User: An arginine on a strand of my target, a DUF1828 domain-containing protein from Aeromonadaceae, is modelled with a nanobody's aromatic side chains and an aspartate gathered around it.

The target sequence: MLNRQCDYVLTGESPVHAHIVVNPTGWLEVEIAERGQCFVAELDKVFFRRGEQGMQLVCECAARQVSLSLESQDAFELYRMIDDARQELECLMCDL

The starting nanobody: EVQLVESGGGLVQAGGSLRLSCVASGINIRYNTMAWYRQPPGNERDWVATISGGRTHYADSVKGRFTVSRDNAKNTLYLQMNSLEPEDTATYYCWDFSSDIWGQGTLVTVSS

Reply: That is Arg50, with both chains numbered sequentially rather than by an antibody scheme. The site spans strands bearing Phe47, Phe48 and Met55, a helix bearing Phe76, Tyr79 and Arg86, and a loop with Asp44 and Lys45. All structures and binding effects here are computed, not measured, and may be mistaken.

User: The binder's Ser52, in CDR2, grazes the target's Tyr79 and Arg86. Does changing serine 52 to tyrosine improve or worsen predicted binding?

Reply: It worsens it in the prediction. The mutant has no reliable placement on the target, perhaps because a large ring crowds the space beside the helix.

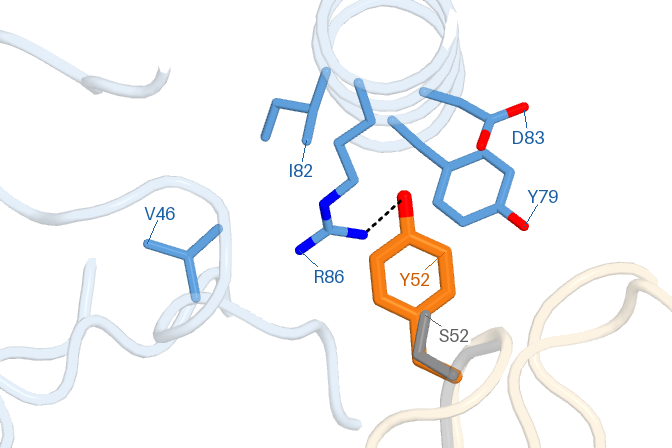
Serine 52 to tyrosine near the target's Tyr79, Asp83 and Arg86, with the old side chain gray, the new one orange and target residues blue. The close-ups each come from a single predicted structure, whose polar contacts are dashed; the description keeps to bonds found in a majority of the models.

User: Thr33, in CDR1, brushes the target's Phe48 and Tyr79. What is your best estimate for threonine 33 to serine?

Reply: Binding is preserved, by this estimate. Serine keeps the hydroxyl and the same faint contacts, so the methyl group seems to add little. The starting design remains the current lead.

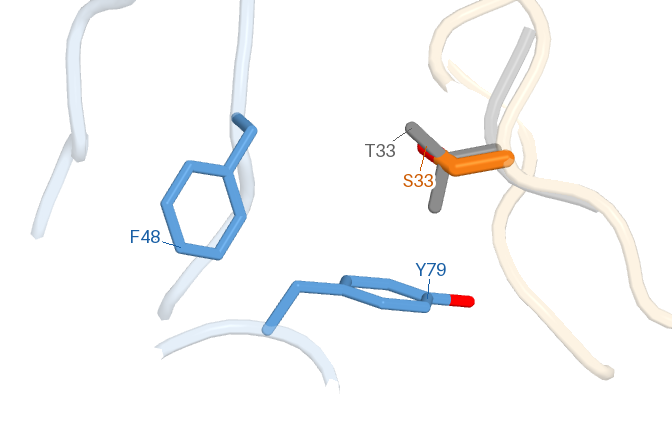
Threonine 33 to serine, with the target's Phe48 and Tyr79.

User: Back at the serine beside the target's Tyr79 and Arg86, would serine 52 to arginine be expected to bind less well than the current lead?

Reply: Yes, less well, and the modelled complex becomes uncertain. Arginine is bulky, like tyrosine, and would also bring positive charge near Arg86.

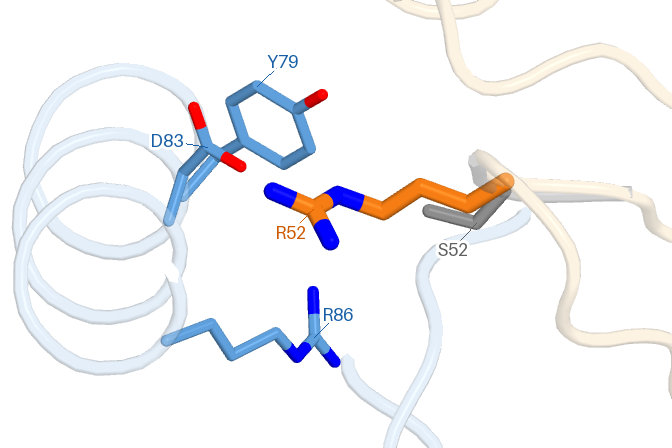
Serine 52 to arginine, laid onto the earlier design's pose, with the target's Tyr79, Asp83 and Arg86.

User: Ser98, in CDR3, only just reaches the target's Phe76. Does serine 98 to phenylalanine help or hurt?

Reply: It improves predicted binding, and this mutant becomes the current lead. The new ring rests against Phe76 and Tyr79, and the binder's Thr33 gains a hydrogen bond to Tyr79. Phenylalanine probably covers aromatic surface on the helix that serine leaves exposed.

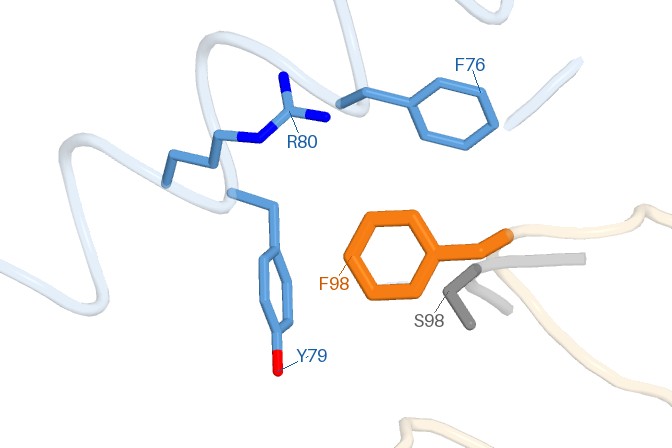
Serine 98 to phenylalanine, with the target's Phe76, Tyr79 and Arg80.

User: The binder's Thr50, in CDR2, lies against the target's Phe47. Would you estimate that threonine 50 to methionine strengthens, weakens or preserves binding?

Reply: It weakens it greatly, by this estimate, leaving no dependable binding arrangement. Methionine often suits an aromatic neighbor, but here there may be room only for a short side chain.

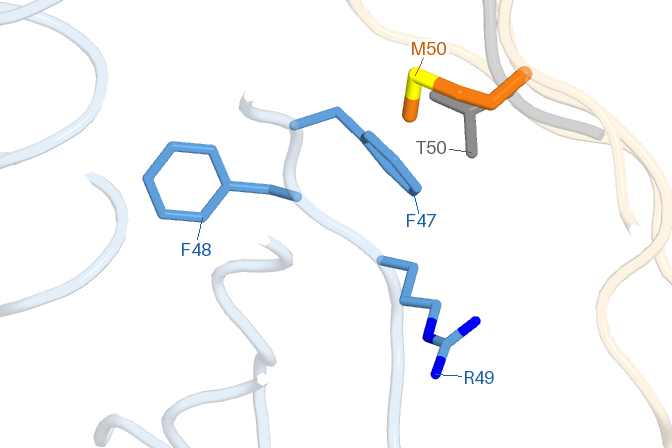
Threonine 50 to methionine, with the target's Phe47, Phe48 and Arg49.

User: Trp95, in CDR3, contacts the target's Arg49, Arg50 and Met55. Would the tryptophan 95 to arginine mutant bind less well?

Reply: Yes, far less well in the prediction, and its position on the target is unresolved. Tryptophan offers a broad, uncharged face to those long side chains. Arginine removes it and probably repels the target's arginines.

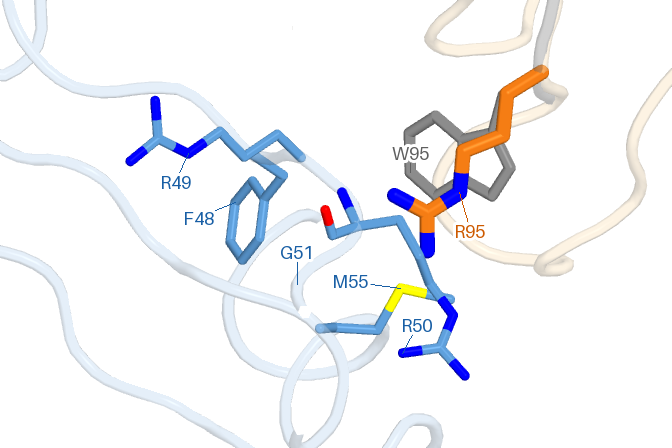
Tryptophan 95 to arginine, laid onto the earlier design's pose, with the target's Arg49, Arg50 and Met55.

User: The binder's Arg55, in CDR2, leans on the target's Arg86 despite their like charges. Is arginine 55 to tyrosine better or worse?

Reply: Worse, as predicted. Tyrosine touches Asp44 and Arg86 and removes the like-charge pairing, yet that is not enough. It may miss arginine's attraction to Asp44, with which it forms a salt bridge in the starting design.

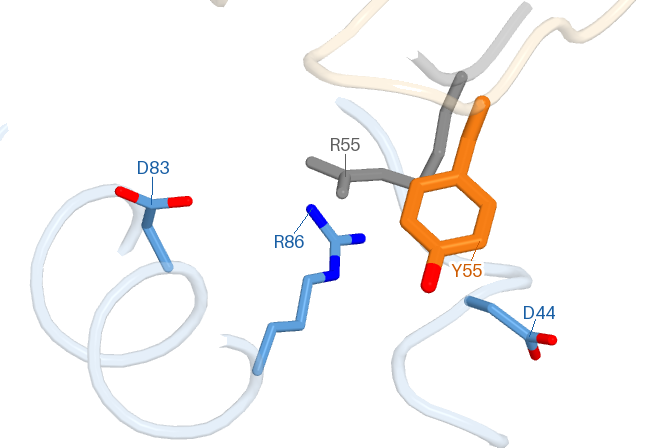
Arginine 55 to tyrosine, with the target's Asp44, Asp83 and Arg86.

User: His57, also in CDR2, sits against the target's Phe47. How would you estimate histidine 57 to phenylalanine?

Reply: It strengthens binding, by this estimate, and joins Phe98 in the current lead. Phe57 meets both Phe47 and Lys45, and a less polar ring plausibly suits the aromatic ring and lysine's hydrocarbon stem. The binder's Arg55 also leaves its packing against Arg86 and hydrogen-bonds to the backbone of the target's Asp44 and Val46.

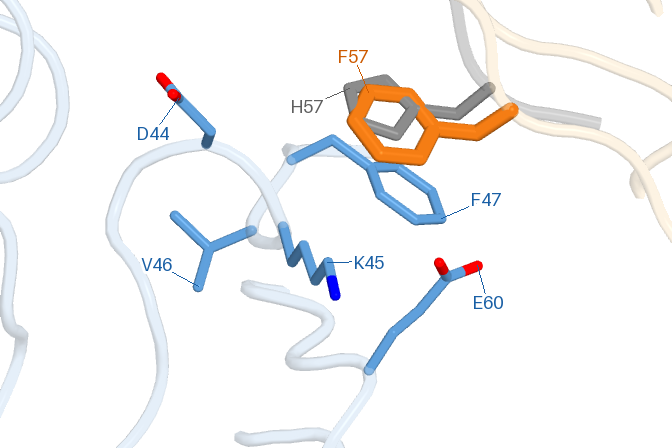
Histidine 57 to phenylalanine, with the target's Lys45, Phe47 and Glu60.

User: So the binder's Arg55 now holds that backbone and touches Asp44, with Arg86 still close. Would arginine 55 to phenylalanine be expected to bind less well?

Reply: Yes, much less well. Phenylalanine still touches Asp44 but cannot make the backbone hydrogen bonds, and the bond from the binder's Thr33 to Tyr79 goes too. Both aromatic replacements suggest that this spot favors a flexible, positively charged hydrogen-bond donor.

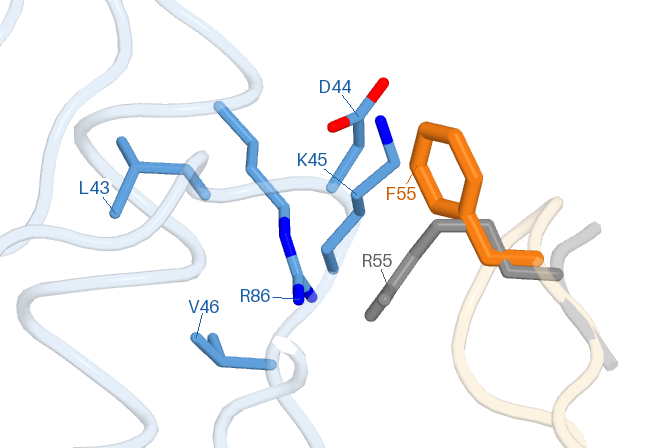
Arginine 55 to phenylalanine, with the target's Asp44, Val46 and Arg86.

User: The binder's Phe57 rests on the target's Lys45 and Phe47. Does phenylalanine 57 to isoleucine improve or worsen things?

Reply: It worsens predicted binding sharply, and no convincing complex emerges. Being hydrophobic is apparently not sufficient. Histidine and phenylalanine both present a flat ring, which branched isoleucine cannot imitate.

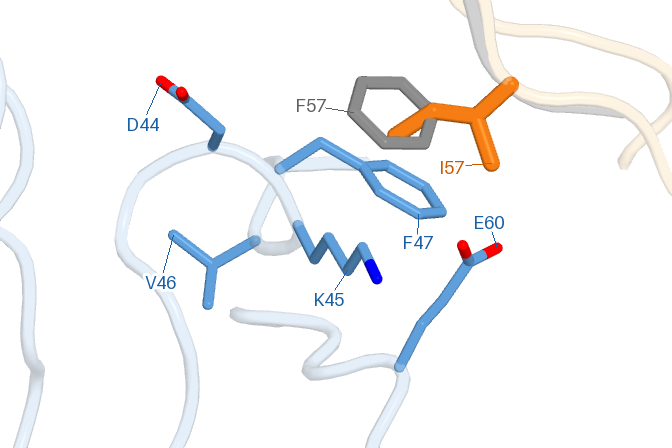
Phenylalanine 57 to isoleucine, laid onto the earlier design's pose, with the target's Lys45, Phe47 and Glu60.

User: Asp100, in CDR3, forms a salt bridge with the target's Arg50 and touches it and Met55. What is your estimate for aspartate 100 to isoleucine?

Reply: Binding weakens a great deal, by this estimate, and the nanobody cannot be placed with confidence. Isoleucine might suit Met55, but it leaves Arg50 without this charged partner, which is the likely cost.

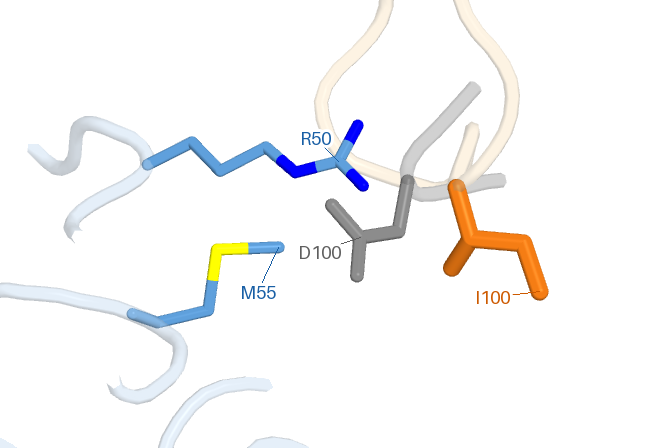
Aspartate 100 to isoleucine, with the target's Arg50 and Met55.

User: The binder's Phe98 spans the target's Phe76 and Tyr79. Would phenylalanine 98 to valine fall short of the current lead?

Reply: Yes, it is predicted to bind less well. Valine keeps Tyr79 but loses Phe76, and the binder's Thr33 loses its hydrogen bond to Tyr79. Like serine, valine seems too short to cover both rings.

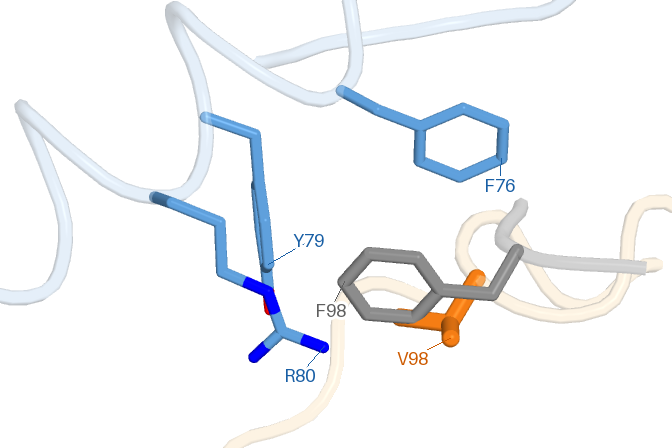
Phenylalanine 98 to valine, with the target's Phe76, Tyr79 and Arg80.

User: In the current lead, Ser52 makes only glancing contact with the target's Tyr79. Does serine 52 to aspartate improve or worsen binding?

Reply: It improves predicted binding, so the current lead now carries Asp52 as well. Aspartate presses against Tyr79, hydrogen-bonds to it and forms a salt bridge with Arg86. Unlike tyrosine or arginine, it is compact and negative, which probably suits this spot.

The binder's other contacts shift too. Thr33 gives up its hydrogen bond to Tyr79, while Arg55 trades its backbone bonds for a salt bridge with Asp44 and packing against Arg86.

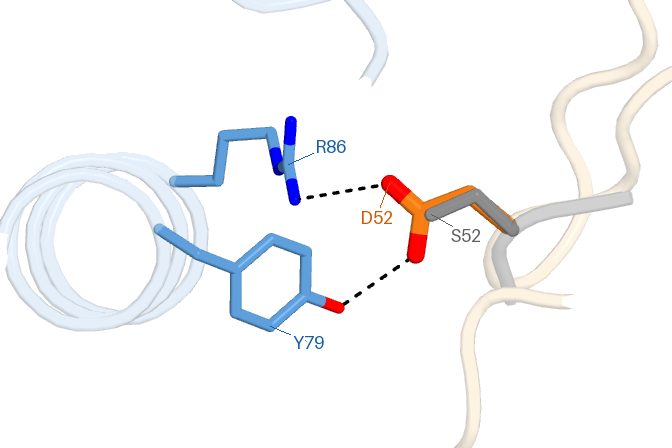
Serine 52 to aspartate, with the target's Tyr79 and Arg86.

User: Gly54, in CDR2, has no consistent contact with the target. What do you estimate for glycine 54 to serine?

Reply: It preserves binding, by this estimate. Serine finds no lasting partner either, and the loop appears to tolerate it. The current lead keeps glycine.

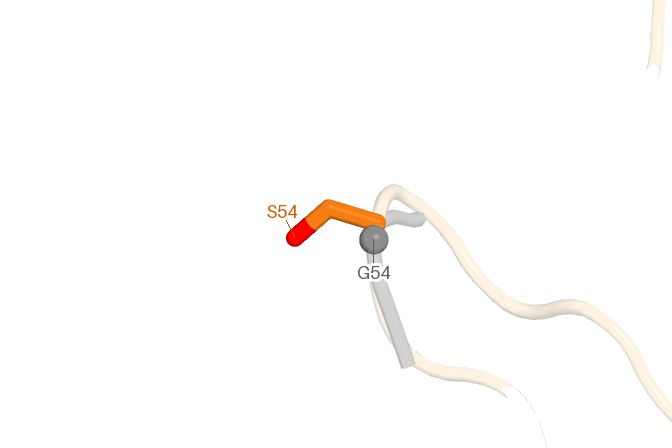
Glycine 54 to serine, with no target residue close enough to be drawn.

User: Tyr31, in CDR1, skims the target's Tyr79. Would the tyrosine 31 to glycine mutant bind less well?

Reply: No, about as well in the prediction. Glycine retains the marginal contact, suggesting that the ring contributes little here. The current lead keeps tyrosine.

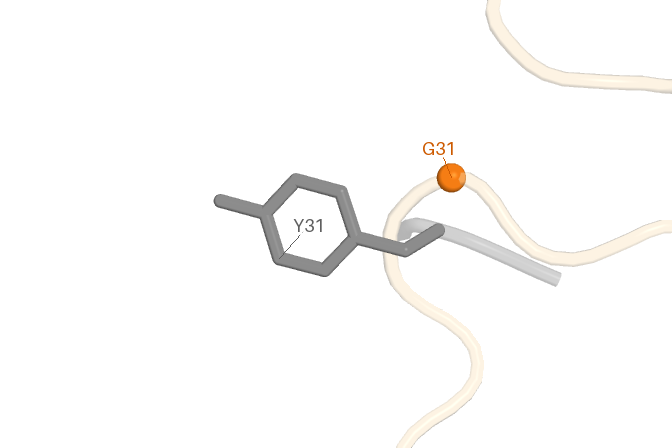
Tyrosine 31 to glycine, with no target residue close enough to be drawn.

User: Phe97, in CDR3, nestles among the target's Phe48, Met55, Ala75, Phe76 and Tyr79. Is phenylalanine 97 to leucine a gain or a loss?

Reply: A large predicted loss. Leucine keeps Phe48, Met55 and Tyr79 but misses Ala75 and Phe76, and the binder's Asp52 stops packing against Tyr79. The full ring seems necessary to fill this hydrophobic space between strands and helix.

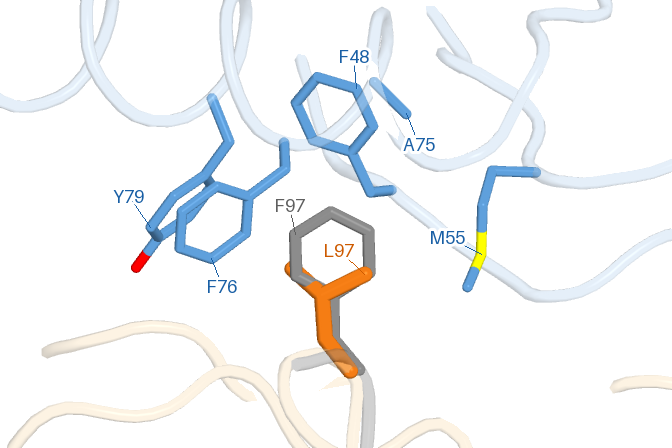
Phenylalanine 97 to leucine, with the target's Phe48, Met55, Ala75, Phe76 and Tyr79.

User: Which design comes out best overall?

Reply: The one combining serine 52 to aspartate, histidine 57 to phenylalanine and serine 98 to phenylalanine. It is predicted to bind far better than the start, with a confidently modelled interface.

Its sequence: EVQLVESGGGLVQAGGSLRLSCVASGINIRYNTMAWYRQPPGNERDWVATIDGGRTFYADSVKGRFTVSRDNAKNTLYLQMNSLEPEDTATYYCWDFFSDIWGQGTLVTVSS

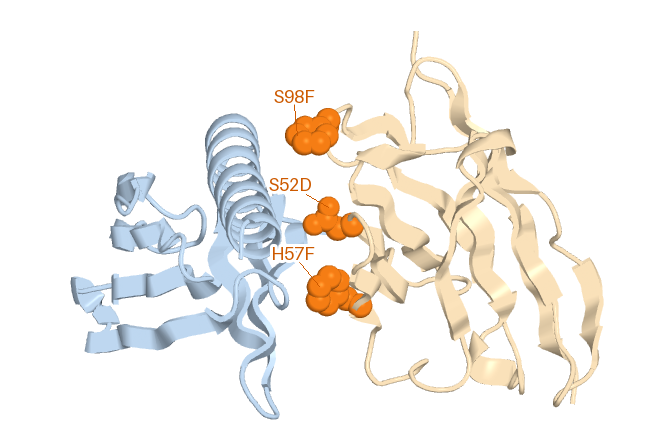
The whole final complex, with the target pale blue, the binder pale orange and side chains that differ from the start as orange spheres.

User: What does this target want from a binder?

Reply: The predictions favor aromatic rings on its nonpolar surfaces: the binder's Phe97 between strands and helix, Phe98 across Phe76 and Tyr79, Phe57 on Lys45 and Phe47, and Trp95 against Arg49, Arg50 and Met55. Around those, they favor complementary charges, with the binder's Asp100 facing Arg50, Asp52 facing Arg86 and Arg55 facing Asp44.

The framework's Tyr37, Trp47 and Trp102 also contact the target's strands, though no mutant tests them. Binder positions 31, 33 and 54 tolerate the changes tried.

The predictions argue against bulky side chains at binder positions 50 and 52, aliphatic substitutes for the phenylalanines, and aromatic rings at 55. They also disfavor positive charge at 52 or 95 and giving up the negative charge at 100.